# Supplementary Note: Sequential Mutations in a Nanobody Directed at Glyoxalase

The target is glyoxalase.

Target sequence: MTDVSLITYTVTDLAAAKRFFGELIGAEPYADMPGYVGYRSGEIEIGLVPNAAKSEPDALPYWTVRDIAASVHALVDAGGTIVQEIRDVGYGLLVASVQDPNGAIVGLRQPPG

Starting nanobody, numbered sequentially along the chain shown: QVQLQESGGGLVQPGGSLRLSCAASGLTFSIILESWYRQAPGKERELVATTLNLPSLIQYADSVKGRFTISRDNAKNTVSLQMNSLKPEDTAVYYCNLGLFPGGTETEYWGQGTQVTVSS

Co-folded model of the target and the binder:
Amino acid sequence: MTDVSLITYTVTDLAAAKRFFGELIGAEPYADMPGYVGYRSGEIEIGLVPNAAKSEPDALPYWTVRDIAASVHALVDAGGTIVQEIRDVGYGLLVASVQDPNGAIVGLRQPPG
Amino acid sequence: QVQLQESGGGLVQPGGSLRLSCAASGLTFSIILESWYRQAPGKERELVATTLNLPSLIQYADSVKGRFTISRDNAKNTVSLQMNSLKPEDTAVYYCNLGLFPGGTETEYWGQGTQVTVSS
């Protein structure tokens, strides 16, 4: 079974984002660091990530999968375009992202072991 | 249980280089914020460099930009701080810090520190 487990928001003003998402979520962050602010909302984590390059802010949902290679292949077969190839981002955590035919981007993550 | 092990500190002459490494074990998390901090005698601990693995983001303190590089070696599950063009003011105890999401009740772990001394 695949589930959305994390949504990341790339933000340009972290302090403003903390005020906004803190109000929306109604909880204190479980992590409050200069490079990342994390909230738990039910079974889903909400991550605020500052982006100094001022790229367009993105909301990126990550789906936890058991076999990221199979998932990526299935999404490409369904018309997706790979945005980020499968990569190990440390400690055996594999991630990828795929854009659907309408332009929406989803993240995939495969936890270690 | 998460455990951190730092290595690579030592004594070096000004202008020299050192590479610090931090190995973590016991991780099962999908977001990891890895940071290096330093503390010189009589000063407050300061952030030196940080990297986030999802999405990938790297930040440096102004005092080290262009001289220090944070990187990850996924084959060894280590994060490293390459320190070039070292100055006497870089002398400090350097600490590895790991922010974990969605861990248990603790969201932050610290190493014991490794001494870096820059003197002629």

All structures and binding effects described here are computational predictions, not measurements.

## Trial 1: Pro102Gly

The starting design was the first current lead. Pro102 lies in CDR3, but the model could not place this binder reliably on the target, so the residue's contacts were unknown. The mutation exchanged a rigid side chain for none at all.

Given Pro102Gly, the model would expect binding that is essentially unaltered. The lead was retained. The variant also lacked a reliable placement, leaving the result without a structural explanation.

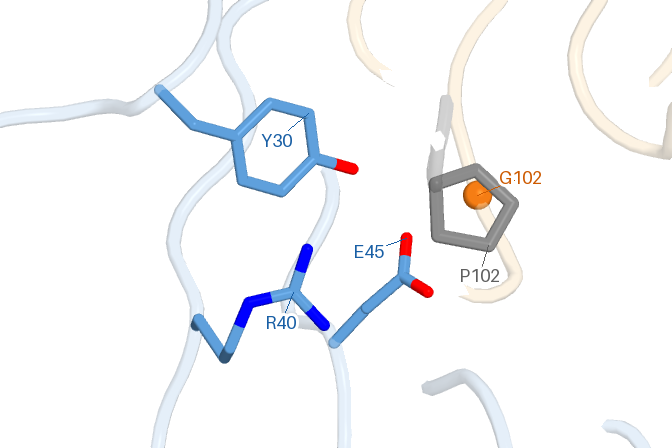
Close-up of Pro102Gly, with the old side chain in gray, the new one in orange and target residues Tyr30, Arg40 and Glu45 in blue. In every panel, a dashed line is a polar contact in that particular model; the discussion ignores those that don't recur across predictions.

## Trial 2: Leu33Asp/Pro55Asn

Leu33 (CDR1) and Pro55 (CDR2) were replaced together in the starting design, again with no dependable view of what either touched. Both changes increased polarity, and Asp33 added a negative charge.

Predicted effect on affinity, Leu33Asp/Pro55Asn: detrimental. The lead stayed as it was. No trustworthy contacts were available for the variant, and the two mutations cannot be separated.

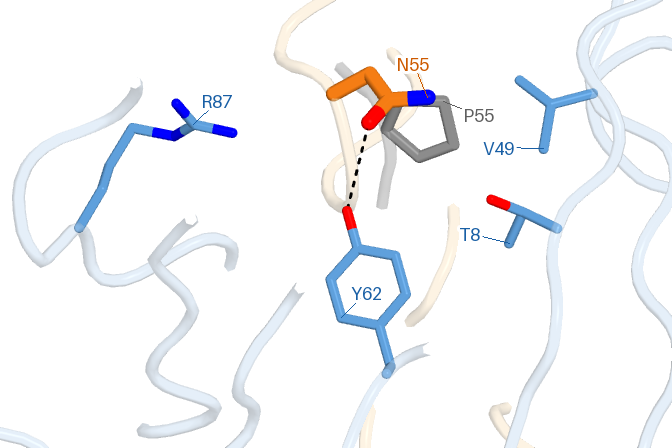
Close-up of Pro55Asn, with target residues Thr8, Val49, Tyr62 and Arg87.

## Trial 3: Leu57Tyr

Leu57, in CDR2, was replaced by a larger aromatic residue bearing a hydroxyl group. Its contacts in the current lead were still undefined.

In the computation, variant Leu57Tyr behaved as a binder roughly equivalent to the running best. It was not carried forward, and the model again gave no usable pose from which to draw a reason.

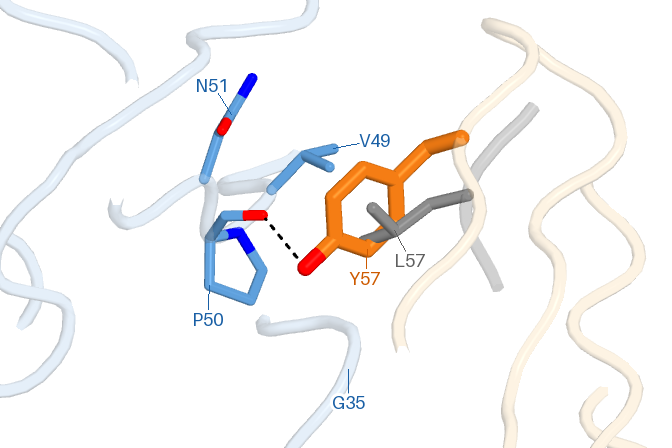
Close-up of Leu57Tyr, with target residues Gly35, Val49, Pro50 and Asn51.

## Trial 4: Pro102Ser

This trial returned to CDR3 position 102, placing a small polar side chain where the lead had proline. The original residue's surroundings remained unresolved.

Computed for Pro102Ser: nearly unaltered binding to the target. Pro102 was kept. As with glycine at this position, no dependable contacts emerged to interpret.

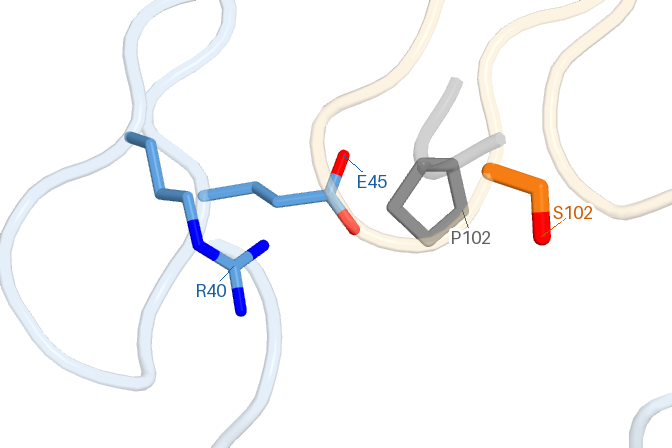
Close-up of Pro102Ser, with target residues Arg40 and Glu45.

## Trial 5: Ile31Trp/Leu54Tyr

Two aliphatic residues, Ile31 in CDR1 and Leu54 in CDR2, were exchanged for large aromatic ones. Neither had a known partner on the target at this stage.

If the binder is given Ile31Trp/Leu54Tyr, it will likely bind the target about as before. Neither mutation was adopted. The interface was still unresolved, so opposing effects of the two changes could not be excluded.

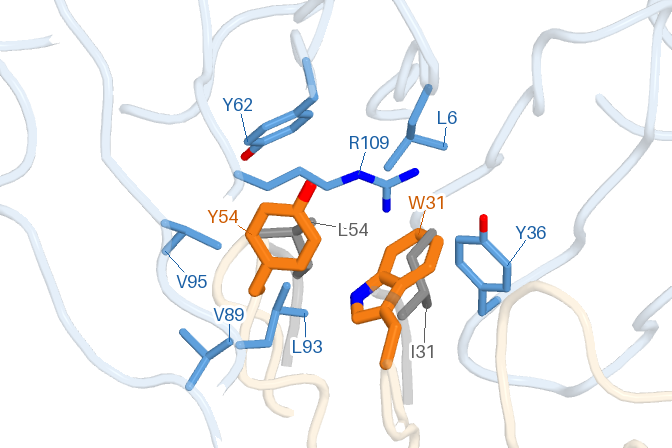
Close-up of Leu54Tyr and Ile31Trp, with target residues including Leu6, Tyr36, Tyr62, Leu93 and Arg109.

## Trial 6: Leu54Tyr/Gly99Tyr

Tyrosine was tried again at position 54, this time with a second tyrosine replacing Gly99 in CDR3. The contacts of both original residues were unknown.

For the Leu54Tyr/Gly99Tyr variant, the predicted binding affinity holds roughly steady. The starting design remained the lead, and the absence of a reliable pose again precluded an explanation.

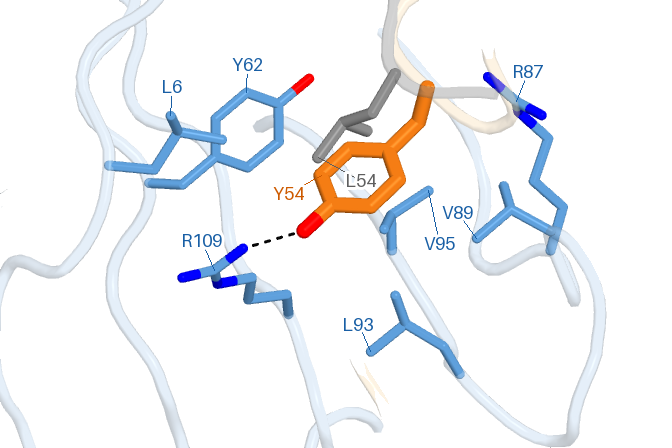
Close-up of Leu54Tyr, with target residues including Leu6, Tyr62, Arg87, Leu93 and Arg109.

## Trial 7: Leu57Thr

Position 57 in CDR2 was revisited with threonine, which is smaller than leucine and carries a hydroxyl group. What Leu57 touched was still undetermined.

Given Leu57Thr, the model would expect binding that is greatly improved, and the mutation was carried forward. Thr57 was now placed against the target loop residues Asn51 and Ala52. Its smaller, partly polar side chain may suit this mixed surface better than leucine, although the lead's missing pose prevents a direct comparison.

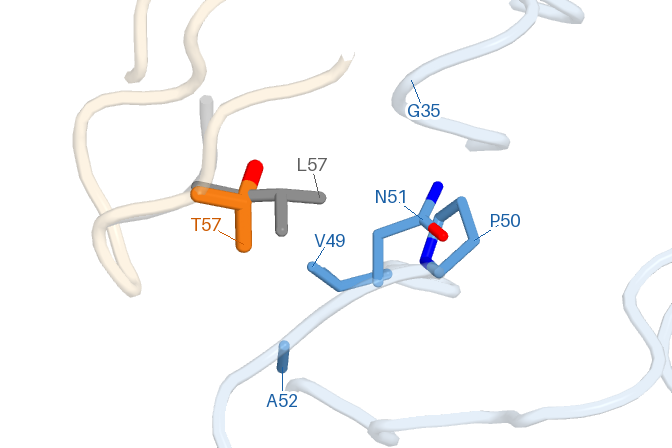
Close-up of Leu57Thr, with target residues Gly35, Val49, Pro50, Asn51 and Ala52.

## Trial 8: Glu106Ala

Glu106, in CDR3, made no lasting contact with the target in the current lead. Alanine removed its charge and most of its side chain.

Predicted effect on affinity, Glu106Ala: none of note. The lead kept Glu106. Ala106 did settle against target Tyr30 and Ala31, and the backbone of binder Gly104 gained a hydrogen bond to target Arg40. These additions evidently brought little predicted benefit by themselves.

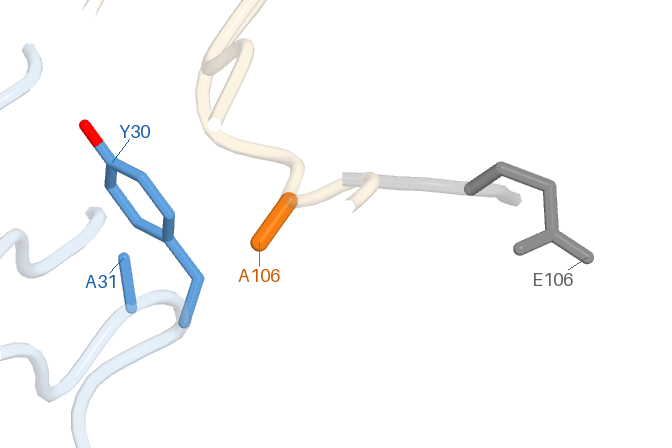
Close-up of Glu106Ala, with the old binder laid onto the new pose and target residues Tyr30 and Ala31 shown.

## Trial 9: Phe29Tyr/Pro55Leu

Phe29 in CDR1 lay only at the fringe of target Leu93 and Pro112. Pro55 in CDR2 contacted target Thr8, Val49 and Glu56. The paired mutations added a hydroxyl at position 29 and a flexible aliphatic chain at position 55.

In the model, variant Phe29Tyr/Pro55Leu behaved as an improved binder, and both mutations entered the lead. Yet Tyr29 had no consistent partner, Leu55 retained only Val49, and binder Leu54 lost its contact with target Val95. The listed contacts therefore do not explain the gain, nor can it be assigned to either mutation.

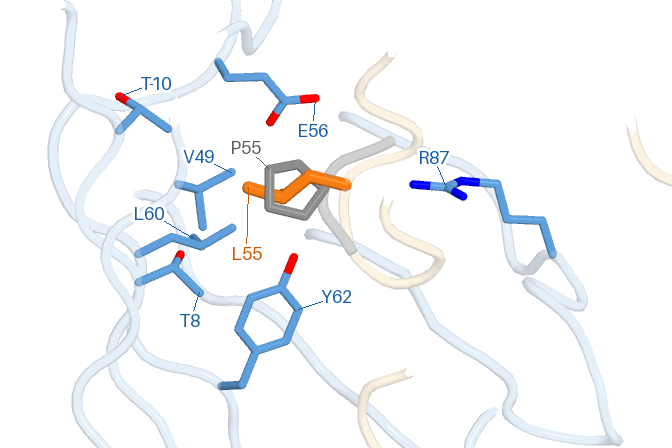
Close-up of Pro55Leu, with target residues including Thr8, Val49, Glu56, Tyr62 and Arg87.

## Trial 10: Leu52Trp/Leu54Trp

Both mutations lay in CDR2. Leu52 contacted target Tyr36 and Val49; Leu54 rested against Tyr62, while its backbone hydrogen-bonded to Arg87.

Computed for Leu52Trp/Leu54Trp: much weaker binding to the target. The lead was unchanged. The tryptophans actually touched more of the target, with Trp52 adding Thr8 and Trp54 adding Leu6, Leu93, Val95 and Arg109. However, binder Ile31 lost Leu6 and Tyr36, and Thr57 lost Ala52. The added bulk may have disturbed these neighbors.

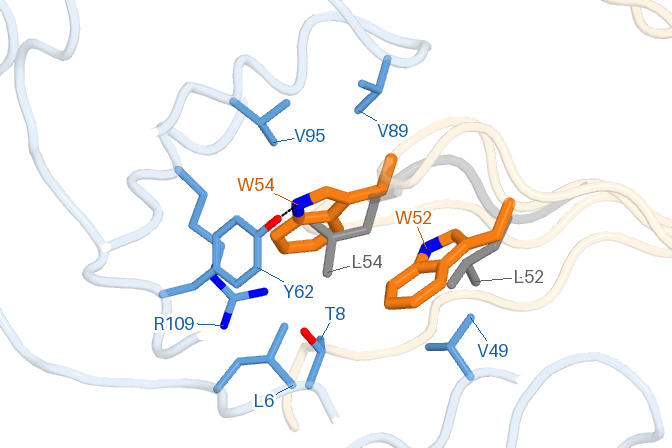
Close-up of Leu54Trp and Leu52Trp, with target residues including Leu6, Thr8, Val49, Tyr62 and Arg109.

## Trial 11: Ser30Gly/Ser56Asp/Glu106Ala

Ser30 (CDR1) made marginal contact with target Leu93 and Arg109, Ser56 (CDR2) did likewise with Arg87, and Glu106 (CDR3) had no stable partner.

If the binder is given Ser30Gly/Ser56Asp/Glu106Ala, it will likely bind the target better. All three mutations were carried forward. Asp56 formed a salt bridge with Arg87, as opposite charges allow, and Ala106 met Tyr30 and Ala31. Binder Tyr29 also gained Tyr91 and Leu93, while some contacts of Glu34, Thr57 and Gln59 disappeared. Glu106Ala alone had been neutral in an earlier lead, but the shares of the other two remain unresolved.

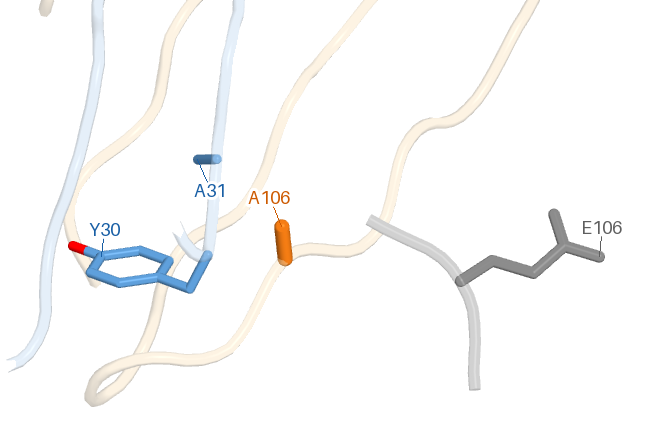
Close-up of Glu106Ala, with the old binder laid onto the new pose and target residues Tyr30 and Ala31 shown.

## Trial 12: Ala106Tyr

Ala106, newly part of the lead's CDR3, sat against target Tyr30 and Ala31. Tyrosine offered a much larger aromatic surface at the same point.

For the Ala106Tyr variant, the predicted binding affinity declines. Alanine was retained. Tyr106 kept Ala31 and reached Met33 but gave up Tyr30, while binder Glu108 lost its own contact with Met33. The larger side chain probably crowded a space that alanine fits.

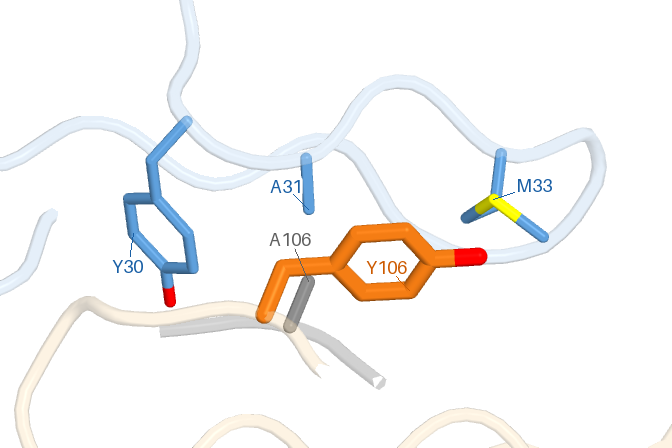
Close-up of Ala106Tyr, with target residues Tyr30, Ala31 and Met33.

## Trial 13: Leu54Asp

Leu54 in CDR2 still rested on target Tyr62, with a backbone hydrogen bond to Arg87. The mutation put a negative charge in place of an aliphatic side chain.

Given Leu54Asp, the model would expect binding that is severely diminished. The lead kept Leu54. Asp54 gained a salt bridge with target Arg109 but lost both original interactions. One new charge pair apparently did not compensate for losing the nonpolar side chain.

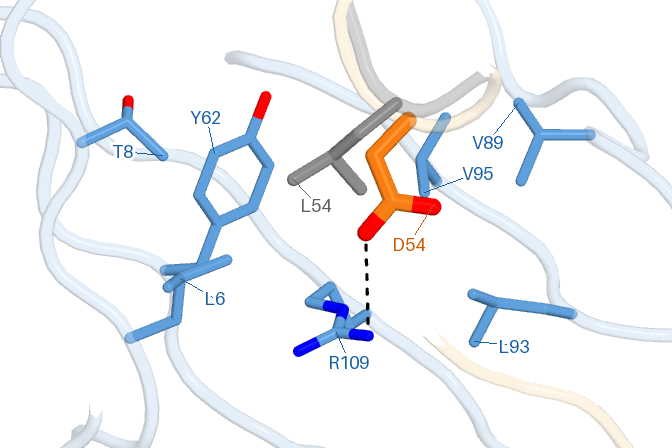
Close-up of Leu54Asp, with target residues including Leu6, Thr8, Tyr62, Leu93 and Arg109.

## Trial 14: Pro102Leu

CDR3 position 102 was tested a third time, now with a larger, flexible aliphatic residue. Pro102 made no sustained contact with the target in the current lead.

Predicted effect on affinity, Pro102Leu: beneficial. The mutation was carried forward. Leu102 did not touch the target consistently either, so direct contact does not account for the gain.

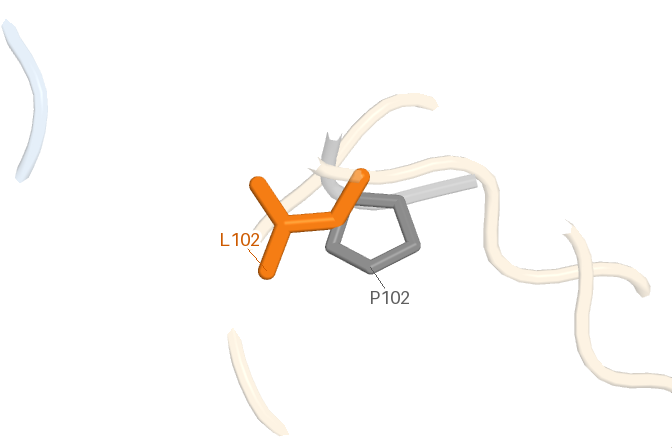
Close-up of Pro102Leu, with no target residue close enough to be drawn.

## Trial 15: Leu54Ile/Ile58Thr

Leu54 retained its contact with target Tyr62 and its backbone hydrogen bond to Arg87. Ile58, also in CDR2, had no persistent partner. One mutation changed the shape of an aliphatic side chain, and the other introduced a smaller, more polar one.

In the model, variant Leu54Ile/Ile58Thr behaved as an improved binder, and both mutations joined the lead. The backbone of Ile54 now hydrogen-bonded to both Tyr62 and Arg87, while Thr58 made slight contact with Asn51. Asp56 exchanged its salt bridge with Arg87 for contacts with target Ala53, including a hydrogen bond between backbones. The extra backbone bonding may have helped, but the pair was not separated.

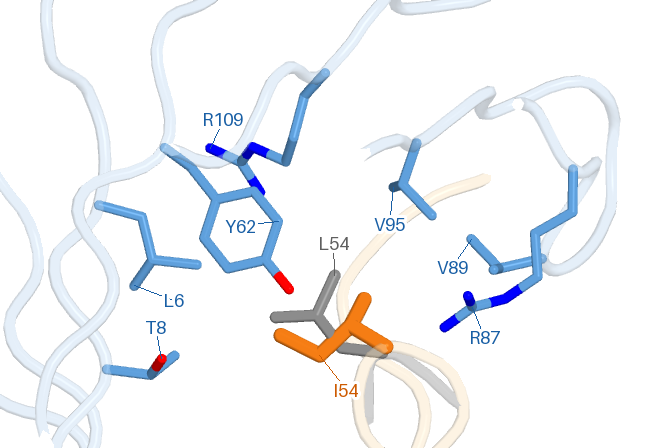
Close-up of Leu54Ile, with target residues including Leu6, Thr8, Tyr62, Arg87 and Arg109.

## Trial 16: Ile31Val/Leu55Pro

Ile31 in CDR1 contacted target Leu6 and Tyr36. Leu55 in CDR2 touched Thr8, Val49 and Glu56. The mutations shortened the first side chain and restored the original proline at the second position.

Computed for Ile31Val/Leu55Pro: weaker binding to the target. Neither mutation was kept. Val31 lost Leu6, as its shorter side chain might suggest, and Pro55 lost Glu56. Ile54 gained side-chain contacts with Tyr62 and Val89 but lost both backbone hydrogen bonds. The contributions of the two mutations remain entangled.

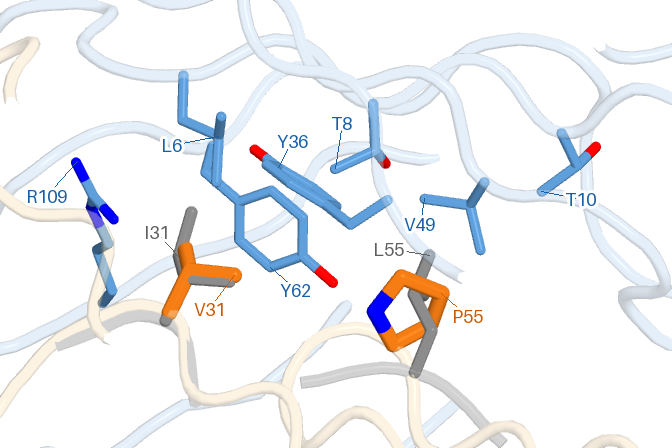
Close-up of Leu55Pro and Ile31Val, with target residues including Leu6, Thr8, Tyr36, Val49 and Tyr62.

## Trial 17: Tyr29Leu

In the current lead, CDR1 residue Tyr29 rested on target Tyr91, Leu93, Pro111 and Pro112. Leucine kept the nonpolar character but removed the aromatic ring and hydroxyl.

If the binder is given Tyr29Leu, it will likely bind the target much worse. Tyr29 stayed in the lead. Leu29 held on to the two prolines but lost Tyr91 and Leu93, plausibly because it offers less surface. Thr57 also lost its side-chain hydrogen bonds to the backbones of Pro50 and Asn51.

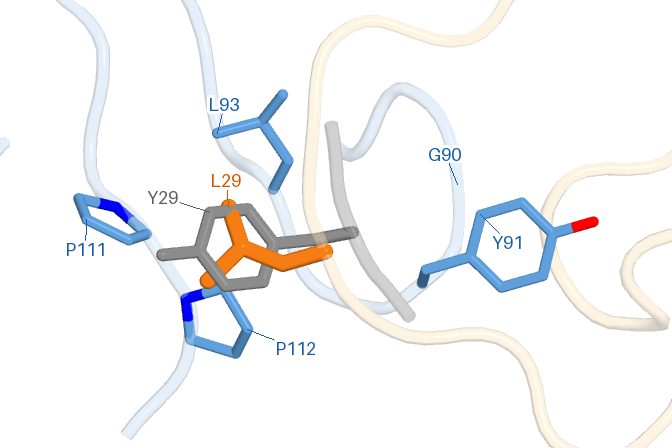
Close-up of Tyr29Leu, with target residues Gly90, Tyr91, Leu93, Pro111 and Pro112.

## Trial 18: Tyr29Phe/Ile54Thr/Gly104Ser

This variant removed the Tyr29 hydroxyl, made position 54 more polar and gave Gly104 a side chain. In the lead, Tyr29 had the four partners just described, while the backbones of Ile54 and Gly104 hydrogen-bonded to Tyr62 and Arg87, and to Arg40 and Glu45, respectively.

For the Tyr29Phe/Ile54Thr/Gly104Ser variant, the predicted binding affinity declines sharply. The lead was unchanged. Phe29 preserved all four contacts, and Ser104 gained contacts with Tyr30 and Arg40. The Thr54 backbone, however, lost its bond to Tyr62, and Asp56 lost Ala53. No single mutation can be held responsible.

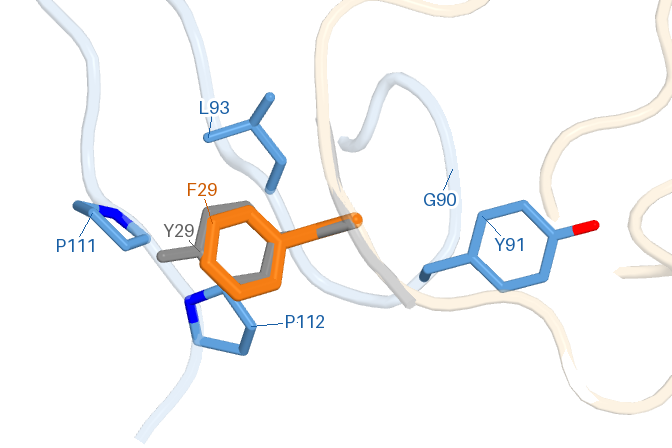
Close-up of Tyr29Phe, with target residues Gly90, Tyr91, Leu93, Pro111 and Pro112.

## Trial 19: Ile54Gln/Thr57Gly/Gly104Asp

Ile54 and Gly104 still made the backbone hydrogen bonds described above. Thr57 contacted target Val49 and Ala52, and its side chain hydrogen-bonded to the backbones of Pro50 and Asn51.

Given Ile54Gln/Thr57Gly/Gly104Asp, the model would expect binding that is heavily diminished. None of the three was adopted. Gln54 gained contacts with Val95 and Arg109, but Gly57 was left with only marginal contacts, having no side chain to hydrogen-bond. Asp104 lost the backbone bonds to Arg40 and Glu45. The combined loss cannot be apportioned.

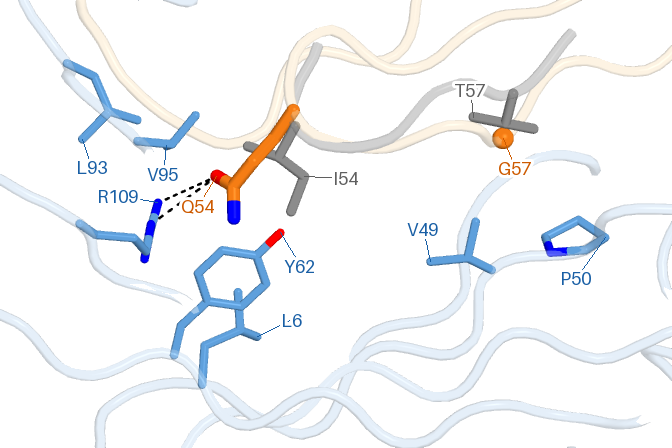
Close-up of Ile54Gln and Thr57Gly, with target residues including Val49, Pro50, Tyr62, Val95 and Arg109.

## Final Design

The overall best was the variant from trial 15, predicted to bind far better than the starting design and placed confidently on the target.

Final sequence: QVQLQESGGGLVQPGGSLRLSCAASGLTYGIILESWYRQAPGKERELVATTLNILDTTQYADSVKGRFTISRDNAKNTVSLQMNSLKPEDTAVYYCNLGLFLGGTATEYWGQGTQVTVSS

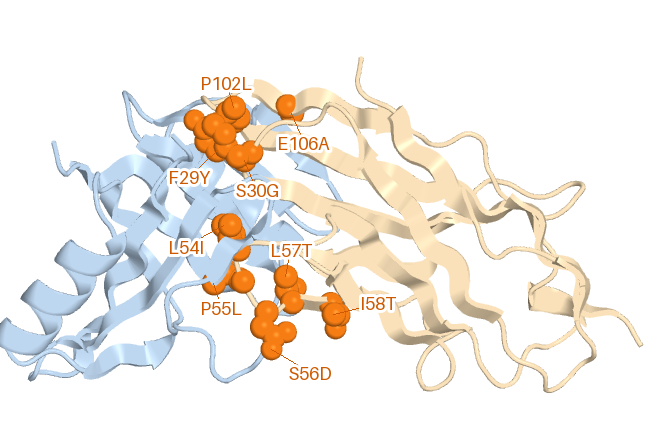
The whole final complex, with the target in pale blue, the binder in pale orange and side chains that differ from the start as orange spheres.

## What This Target Wants from a Binder

The predictions favor a largely nonpolar interface, fastened at its edges by hydrogen bonds. CDR2 carries much of it. Position 57 favors threonine, which is small enough for the surface around Val49 and Ala52 and able to hydrogen-bond to the Pro50 and Asn51 backbones. Leucine and tyrosine lacked its advantage in the starting design, and glycine appeared only in a much weaker combination.

Position 54 favors a medium-sized aliphatic residue beside Tyr62 and Arg87. Aspartate alone was strongly unfavorable; tryptophan, threonine and glutamine fared badly only in combinations, so their individual costs are uncertain. Leucine at position 55 is supported by paired trials in both directions, but never in isolation.

In CDR1, position 29 favors an aromatic side chain against Tyr91, Leu93, Pro111 and Pro112. Leucine alone was much worse, whereas the value of tyrosine's hydroxyl remains unsettled. Ile31 complements Leu6 and Tyr36, though no trial isolated it.

In CDR3, position 106 favors a small residue near Tyr30 and Ala31: alanine matched glutamate when tested alone, and tyrosine was worse. Gly104 offers backbone hydrogen bonds to Arg40 and Glu45, and its replacements occurred only in weaker combinations. Leu102 helped without touching the target, for reasons the contacts do not reveal.

The main things to avoid are a charge at position 54, excess bulk at position 106 and loss of the aromatic ring at position 29. More contacts did not reliably mean stronger predicted binding; preserving the neighboring interactions appeared to matter as well.